Improving an antibody Fv against a PIN domain-containing protein

The target was a PIN domain-containing protein, a member of a family best known for cutting RNA.

Target sequence: MKVLLDSHAVYWWTIGSDRLSLTARSLIEDKANTILVSAVSFYELDNKMRLKKLDLKPQELRAAVSASGLQTLAITDLHAELAAAFEWDHRDPWDRILAAQARLEHCALVSVDGAFDAVLHKRVW

The modelled site centered on a helical stretch from Tyr11 to Ile15 and the following loop, Gly16 to Arg19. It also took in a helix bearing Leu22, Arg25 and Glu29, a loop with Asp55 and Leu56, and the helical residues Glu60, Ala64, Ala67 and Ser68.

The binder was an antibody Fv. Its residues are marked HC for the heavy chain or LC for the light chain, and are numbered sequentially along each chain rather than by an antibody scheme.

Starting sequences: VH: QVQLQQSGAEVKKPGESLKISCKGSGYDSNILQIGWVRQMPGKGLEWMGIINSYESDIRYSPSFQGQVTISADKSISTAYMQWSSLKASDTAMYYCARRDFGLGRSEAPPGFRHLDIWGQGTMVTVSS VL: DIQMTQSPSTLSASVGDRVTITCRASQSISSWLAWYQQKPGKAPKLLIYQASNLQSGVPSRFSGSESGTEFTLTISSLQPDDFATYYCQQAYYSPWTFGQGTKLEIK

Predicted structure:
Amino acid sequence: MKVLLDSHAVYWWTIGSDRLSLTARSLIEDKANTILVSAVSFYELDNKMRLKKLDLKPQELRAAVSASGLQTLAITDLHAELAAAFEWDHRDPWDRILAAQARLEHCALVSVDGAFDAVLHKRVW
Amino acid sequence: QVQLQQSGAEVKKPGESLKISCKGSGYDSNILQIGWVRQMPGKGLEWMGIINSYESDIRYSPSFQGQVTISADKSISTAYMQWSSLKASDTAMYYCARRDFGLGRSEAPPGFRHLDIWGQGTMVTVSS
Amino acid sequence: DIQMTQSPSTLSASVGDRVTITCRASQSISSWLAWYQQKPGKAPKLLIYQASNLQSGVPSRFSGSESGTEFTLTISSLQPDDFATYYCQQAYYSPWTFGQGTKLEIK
Repeated sequence: MKVLLDSHAVYWWTIGSDRLSLTARSLIEDKANTILVSAVSFYELDNKMRLKKLDLKPQELRAAVSASGLQTLAITDLHAELAAAFEWDHRDPWDRILAAQARLEHCALVSVDGAFDAVLHKRVW
Repeated sequence: QVQLQQSGAEVKKPGESLKISCKGSGYDSNILQIGWVRQMPGKGLEWMGIINSYESDIRYSPSFQGQVTISADKSISTAYMQWSSLKASDTAMYYCARRDFGLGRSEAPPGFRHLDIWGQGTMVTVSS
Repeated sequence: DIQMTQSPSTLSASVGDRVTITCRASQSISSWLAWYQQKPGKAPKLLIYQASNLQSGVPSRFSGSESGTEFTLTISSLQPDDFATYYCQQAYYSPWTFGQGTKLEIK
């Protein structure tokens, strides 16, 4: 199964948070699944670290992603095109890119945020 | 080389307050997830709760919710357990233990769910 | 809460014996079970994590296995150092829960 994590799911996985749902945790732990982390999430989390809003270091995030066998996902021009085109009143550009990536890469999106259901059929939590 | 050092044994009377400590030393002790386990005399192990210092998230076992306070001071790598009013039934050995998440280790993903490092225990005796 | 039922409560065995301790979960916990050894007056020591993974520094005579909701700790040839109390713990559902323990005594 191909799965894309939203930024909160990546963070909660990295710090071992119990806020990560059992469903999300089981998907990430199952070696049969391909788990993707978007460049969006690296930007959002690194930016929060720079602003001292998270107690994590960029190198710790990357070490956790690598040790967990998570794959990184770049943003393409096709992802950007679909993100801009969504008939969706959600204005967050990063969420729009994540939604586009989930659709175009044929991923289930792991996210607690029900706003994605407006444009995605495969949100898991 | 990571060690958890607990505060010394306590002899108290019912109604007194108490705060016991669990200090981490060794590697990067800024990464602190500490659980607490009670063992009553001659009895088995009981899970009390855990603190995740990255987000200050505290999860209590239902039997201990409202009975104790778990806290931490990440700046000194120390977790605490506190009673506002001790009872004779609080007489027990109290262990702290680190939840191994592997964060910062290249070969261990953060999905681990076990207690790999234990403190030596703090004996608390509450008697009239 | 998930109940963890250990059997037997007490086990008598001789040095060199193969022993088996069983822990049953009241519902599926996937593979998130740990085994601990505790000697009198000492803190527990992790032996096995994630049902079957041997903790670093633990002798290879210890092994763990699972079948459905049943988990087994096996000691292939008992040594004098192995006489202790053994606890299982599930770490899948909050709150985490321990089994009641199995005391392994010298025969």

All structures and binding changes described here came from computer prediction, and none was measured. Each design was made from, and compared with, the best one so far, called the working design.

1. Changing HC Ser106 to Asp, in CDR-H3, was predicted to weaken binding greatly. The serine had only grazed target Ala67, and the variant could not be placed on the target with confidence. A new negative charge may have been costly beside a nonpolar residue, or may have altered the loop, but so faint a contact did not explain the loss. The starting Fv remained the working design.

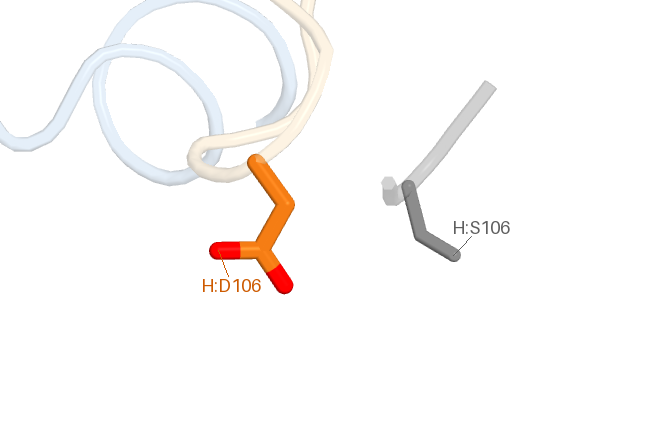
HC Ser106 to Asp, laid onto the earlier pose, with the old side chain gray and the new one orange; target residues, blue in close-ups, are too distant to appear here. In every panel, a dashed line is a polar contact in that particular model; the description keeps to bonds found in a majority of the models.

2. With LC Tyr92 changed to Gln, in CDR-L3, the Fv was predicted to bind worse. The tyrosine had rested against target Leu22 and hydrogen-bonded to target Ser26. Glutamine can also form hydrogen bonds, but it lacks a broad ring to lay against a leucine. That was a plausible cause, although the variant gave no reliable pose in which to check it. The tyrosine stayed.

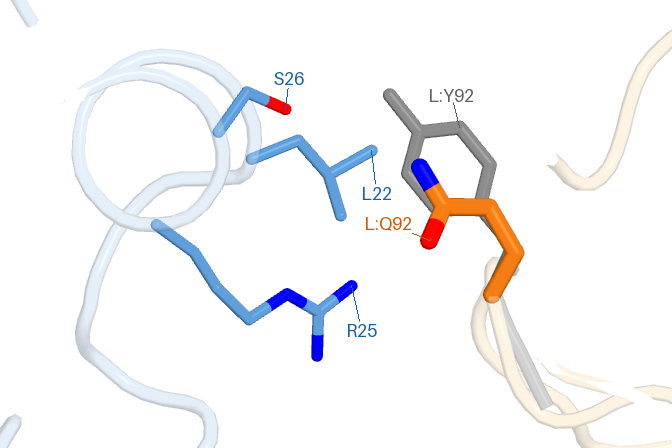
LC Tyr92 to Gln, with target Leu22, Arg25 and Ser26.

3. HC Tyr54 to Val in CDR-H2, together with HC Leu103 to Ser in CDR-H3, gave a design predicted to bind far worse. The tyrosine had lain against target Ile15, Asp55 and Leu56, and the leucine against target Thr14 and Ala64. Both replacements were smaller, so two patches of packing probably suffered at once. No dependable pose emerged, neither change could be blamed alone, and both were dropped.

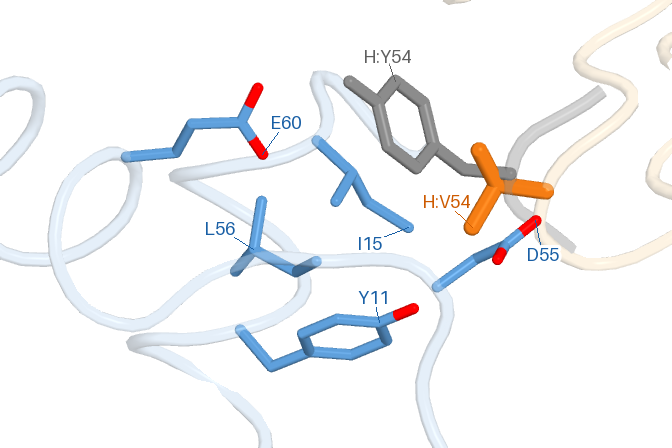
HC Tyr54 to Val, laid onto the earlier pose, with target Tyr11, Ile15, Asp55, Leu56 and Glu60.

4. HC Glu55 to Asp in CDR-H2 and LC Trp32 to Tyr in CDR-L1 were together predicted to strengthen binding. Although one carbon shorter, the aspartate kept the glutamate's packing against target Ile15 and Arg19, its hydrogen bond to target Ser17 and its salt bridge with target Arg19. The tyrosine kept a hydrogen bond to target Glu29, without the tryptophan's packing in this model.

Elsewhere, HC Asp57 settled against target Arg19 and HC Arg99 against target Gly16, while HC Arg113 left target Glu29 and replaced HC Arg99 as the salt-bridge partner of target Asp18. The smaller side chains may have let the loops sit more comfortably, though their contributions could not be separated. Both changes entered the working design.

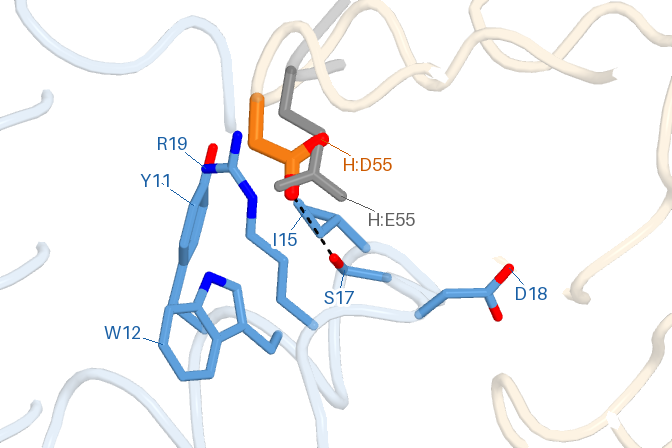
HC Glu55 to Asp, with target residues including Ile15, Ser17, Asp18 and Arg19.

5. A design combining HC Asp55 to Gly with HC Ala108 to Val, in CDR-H3, was predicted to bind much worse. Glycine, having no side chain, kept none of the aspartate's contacts with target Ile15, Ser17 and Arg19. The valine merely brushed target Ala67, as the alanine had. HC Asp57 picked up a hydrogen bond to target Ser17, evidently without making up the difference. Losing the carboxylate seemed the likelier cause, but it was not tested alone. Neither change was kept.

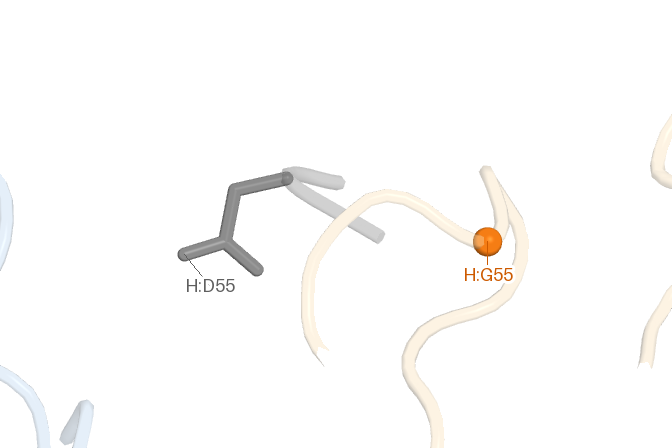
HC Asp55 to Gly, with the old binder laid onto the new pose and no target residue near enough to draw.

6. Changing HC Pro109 to Ser, in CDR-H3, was predicted to strengthen binding. The proline had made glancing contact with target Ala67 and Ser68, whereas the serine made no lasting contact at all. The gain appeared elsewhere, as LC Tyr92 recovered the packing against target Leu22 that it had shown at the start. Proline restricts the backbone, so replacing it may have let the loop relax and helped indirectly. The serine was carried forward.

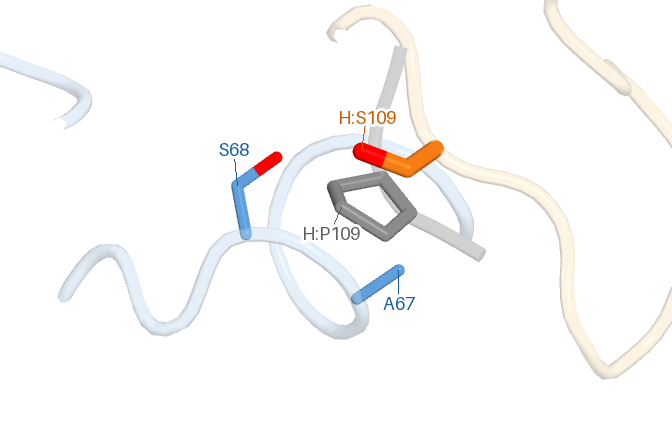
HC Pro109 to Ser, with target Ala67 and Ser68.

7. HC Tyr54 to Phe was predicted to weaken binding. In the working design, the tyrosine lay against target Ile15, Asp55 and Leu56, and its backbone hydrogen-bonded to target Tyr11. Phenylalanine lost the contacts with target Leu56 and Tyr11, and neighboring HC Asp55 lost its salt bridge and backbone hydrogen bond to target Arg19. Only a hydroxyl had been removed, which suggested that this group helped to position CDR-H2. The tyrosine was retained.

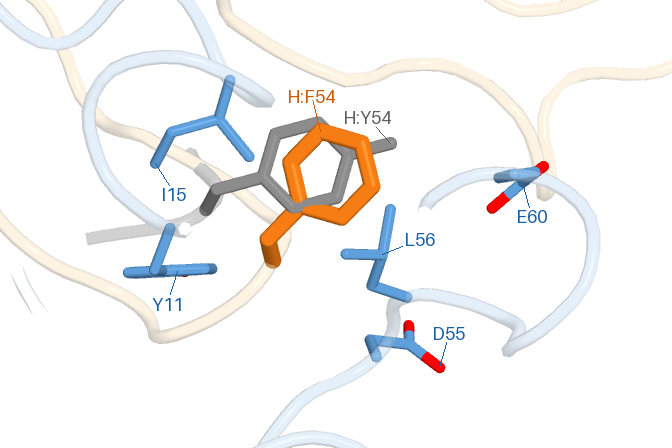
HC Tyr54 to Phe, with target Tyr11, Ile15, Asp55, Leu56 and Glu60.

8. After HC Arg59 was changed to His, in CDR-H2, the Fv was predicted to bind far worse. The long arginine had leaned on target Asp18, while the shorter, mostly uncharged histidine scarcely reached target Asp18 or Arg19. HC Asn52 also lost its hydrogen bond to the backbone of target Ile15, and HC Asp55 traded target Ile15 and Ser17 for Tyr11. The arginine's reach and charge may have kept CDR-H2 aligned with the target loop. The change was discarded.

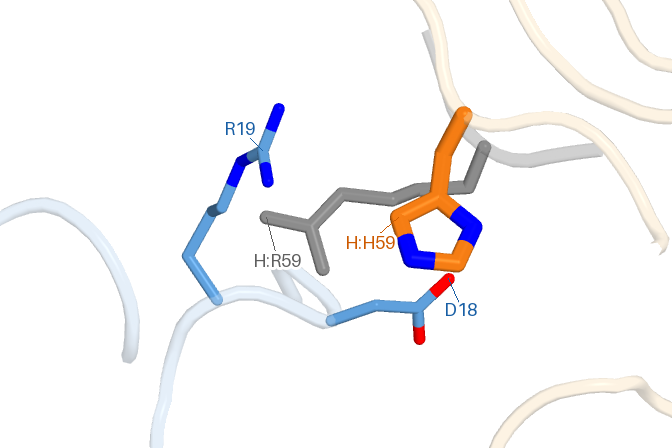
HC Arg59 to His, with the old binder laid onto the new pose, beside target Asp18 and Arg19.

9. Pairing HC Arg59 to Gln with HC Leu103 to Phe was predicted to weaken binding. The glutamine touched target Arg19 as well as Asp18. The phenylalanine covered target Trp13, Thr14 and Ala64, where the leucine had met Thr14 and Glu60. Yet the pose shifted, and HC Asn52 and HC Asp55 lost the same contacts as in design 8. That repetition hinted at the missing arginine, although the bulkier ring could also have contributed. The working design stood.

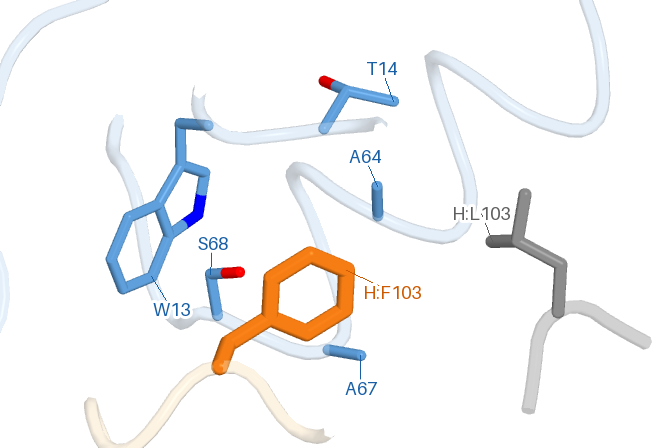
HC Leu103 to Phe, with the old binder laid onto the new pose, near target Trp13, Thr14, Ala64, Ala67 and Ser68.

10. The design with HC Asp57 to Glu in CDR-H2 and LC Ile29 to Val in CDR-L1 was predicted to bind much worse. The aspartate had rested on target Arg19, close to the like charge of target Asp18. The longer glutamate formed a salt bridge with target Arg19 and a hydrogen bond to target Ser17. However, the Fv moved, and HC Asp55 lost its hydrogen bonds to those same residues, so the two acids may have competed. LC position 29 had no stable target contact before or after, but an indirect effect remained possible. Both changes were dropped.

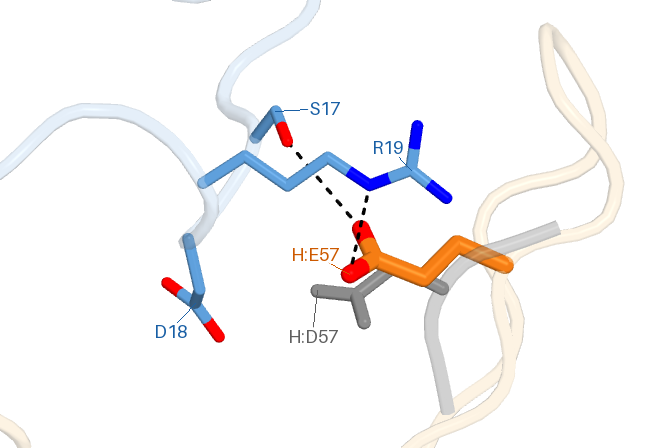
HC Asp57 to Glu, with target Ser17, Asp18 and Arg19.

11. HC Tyr54 to Phe, now with the reversion of LC Tyr32 to Trp, was predicted to weaken binding sharply. Both new rings still packed against the target, but the backbone hydrogen bond from HC position 54 to target Tyr11 disappeared, as did the hydrogen bond from LC position 32 to target Glu29. In the shifted pose, HC Asp55 lost its polar contacts with target Ser17 and Arg19, and new salt bridges from CDR-H3 did not appear to compensate. The drop exceeded that in design 7, suggesting that tyrosine suited LC position 32 better, at least in this setting. Both tyrosines stayed.

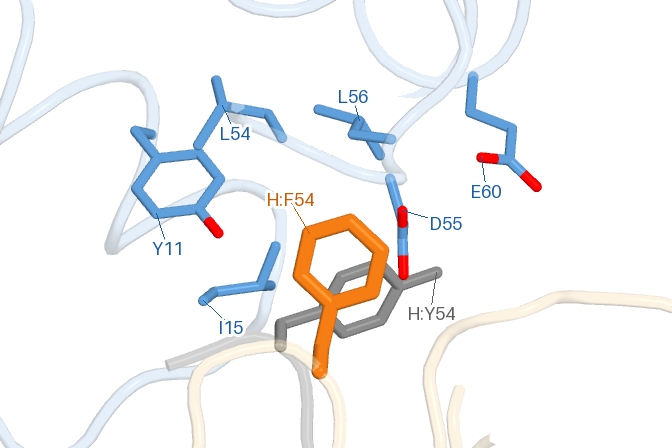
HC Tyr54 to Phe, with target residues including Tyr11, Ile15, Asp55 and Leu56.

12. With HC Tyr54 changed to Asn and HC Asp57 to Glu, the Fv was predicted to bind far worse. Asparagine kept the contacts with target Tyr11 and Ile15 and hydrogen-bonded to the backbone of target Asp55, but lost the ring's packing against target Asp55 and Leu56. The glutamate again engaged target Ser17 and Arg19. As the pose shifted, HC Asp55 lost its backbone bond to target Arg19, HC Leu103 left target Glu60 and HC Pro110 left target Trp13. New polar contacts seemed a poor exchange for this packing, and the pair was rejected.

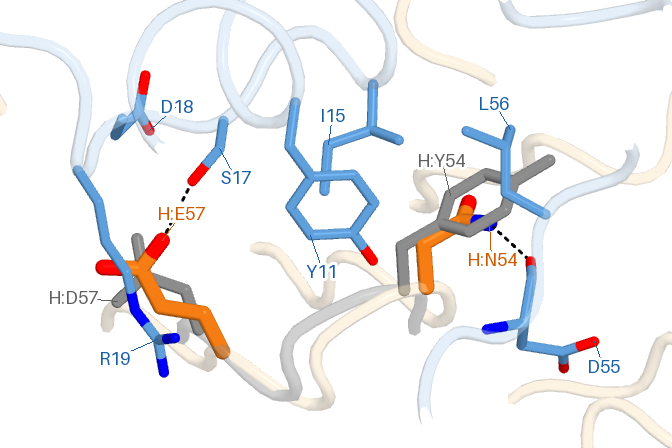
HC Tyr54 to Asn and HC Asp57 to Glu, with target residues including Tyr11, Ile15, Ser17, Arg19 and Asp55.

13. Changing HC Gly104 to Ser, in CDR-H3, was predicted to weaken binding. The glycine had just skimmed target Glu60, and the serine made a hydrogen bond to the backbone of target Ala67. Meanwhile, HC Asp55 lost its hydrogen bonds to target Ser17 and Arg19. The new bond, or the loss of glycine's flexibility, may have drawn the Fv away from more valuable contacts. The glycine was kept.

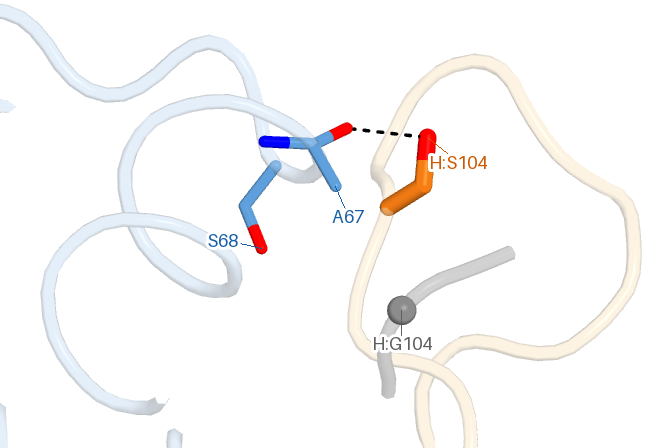
HC Gly104 to Ser, with the old binder laid onto the new pose, beside target Ala67 and Ser68.

14. HC Phe101 to Leu, in CDR-H3, was predicted to leave binding about the same. Either side chain lay against target Ile15, so this contact appeared to need nonpolar bulk more than an aromatic ring. With no clear gain, the working design retained phenylalanine.

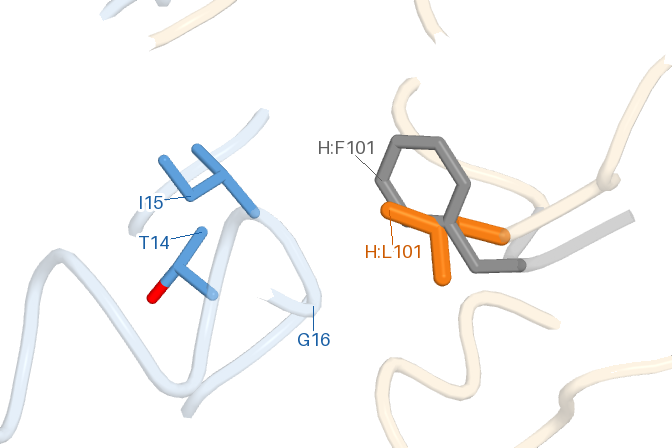
HC Phe101 to Leu, with target Thr14, Ile15 and Gly16.

15. The design carrying HC Ser56 to Val, in CDR-H2, was predicted to bind much worse. The serine had hardly touched target Arg19, and the valine found no consistent partner, yet the whole pose moved. HC Tyr54 left target Ile15 and Leu56 for Lys53, and HC Asn52 lost its bond to the backbone of target Ile15. A branched, nonpolar side chain may have been incompatible with the loop shape that presented these neighbors. The serine stayed.

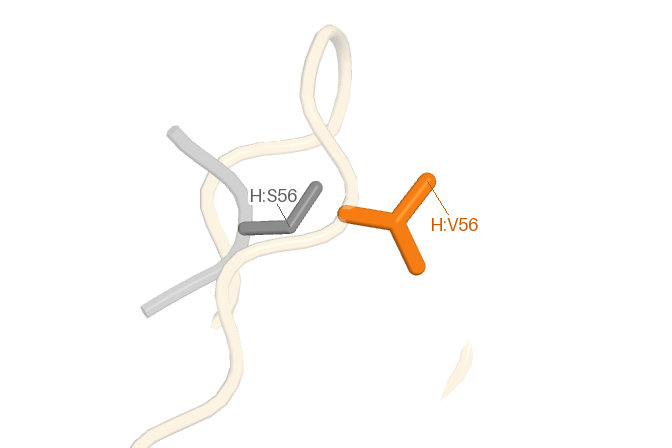
HC Ser56 to Val, with no target residue near enough to draw.

16. HC Glu107 to Gly in CDR-H3, combined with LC Tyr93 to Asp in CDR-L3, gave a design predicted to bind better. HC position 107 made no lasting target contact in either form, and the aspartate rested against target Leu22 as the tyrosine had. The gains lay elsewhere: HC Arg99 formed a salt bridge with target Asp18, LC Trp96 packed against the same residue, and HC Arg113 met target Gly16. A more flexible CDR-H3 or a smaller, acidic residue in CDR-L3 might have allowed this closer fit, but neither was tested alone. Both joined the working design.

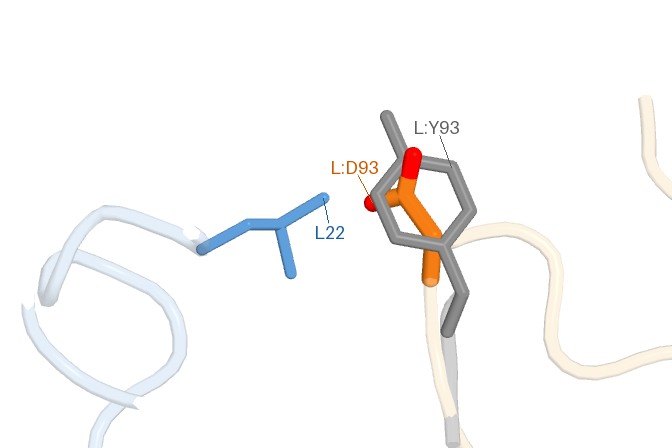
LC Tyr93 to Asp, with target Leu22.

17. HC Tyr54 to Phe, together with HC Gly111 to Tyr in CDR-H3, was predicted to weaken binding. The glycine had only grazed target Trp13 and Glu29. The new tyrosine packed against target Trp13, Gly16, Ser17, Leu20 and Arg25 and hydrogen-bonded to the backbones of target Trp12 and Ser17. It may also have crowded its neighbors, since HC Phe101 and HC Arg113 left target Gly16 and HC Pro110 left target Thr14. The phenylalanine again lacked the backbone bond to target Tyr11 and had been unfavorable alone, so the new tyrosine's own effect remained uncertain. Neither change was kept.

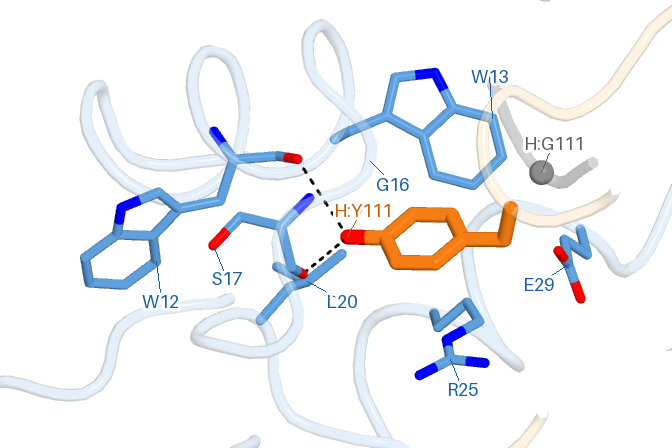
HC Gly111 to Tyr, with target Trp12, Trp13, Gly16, Ser17, Leu20, Arg25 and Glu29.

Design 16 was the best overall and was predicted to bind far better than the starting Fv, with moderate confidence in its modelled interface. It carried HC Glu55 to Asp, HC Glu107 to Gly, HC Pro109 to Ser, LC Trp32 to Tyr and LC Tyr93 to Asp.

Final sequences: VH: QVQLQQSGAEVKKPGESLKISCKGSGYDSNILQIGWVRQMPGKGLEWMGIINSYDSDIRYSPSFQGQVTISADKSISTAYMQWSSLKASDTAMYYCARRDFGLGRSGASPGFRHLDIWGQGTMVTVSS VL: DIQMTQSPSTLSASVGDRVTITCRASQSISSYLAWYQQKPGKAPKLLIYQASNLQSGVPSRFSGSESGTEFTLTISSLQPDDFATYYCQQAYDSPWTFGQGTKLEIK

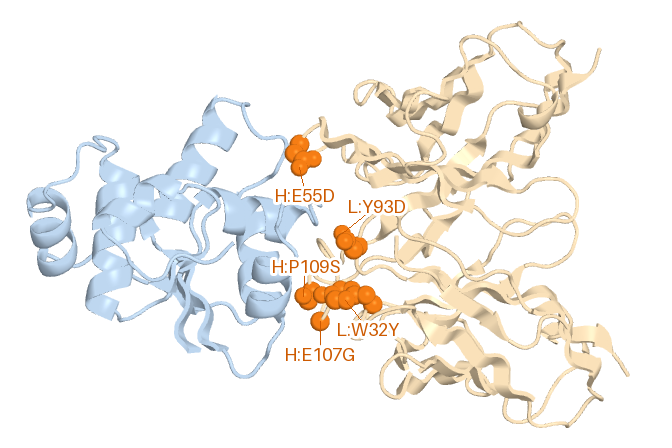
The final complex, with the target pale blue, the binder pale orange and the side chains that differ from the start shown as orange spheres.

The predictions favored a binder that fitted closely around target Ile15 to Arg19. In CDR-H2, that meant tyrosine at HC 54 against target Ile15 and Leu56, an acid at HC 55 facing target Ser17 and Arg19, and arginine at HC 59 beside target Asp18, with serine at HC 56 and aspartate at HC 57 left in place. The amides of HC Gln33 and HC Asn52 bonded to the target backbone, HC Arg99 paired with target Asp18, and either phenylalanine or leucine served at HC 101. Along the helix from target Leu22 to Glu29, tyrosines at LC 32 and LC 92 were preferred.

The predicted gains came from smaller side chains that preserved the main contacts or probably loosened CDR-H3 where it hardly met the target. The predictions argued against replacing HC Tyr54 or HC Arg59, and against valine at HC 56, serine at HC 104 or aspartate at HC 106. They also repeatedly disfavored designs that won a new local contact while loosening the hold of HC Asp55 on target Ser17 and Arg19, so a change was best judged by its effect on the whole interface.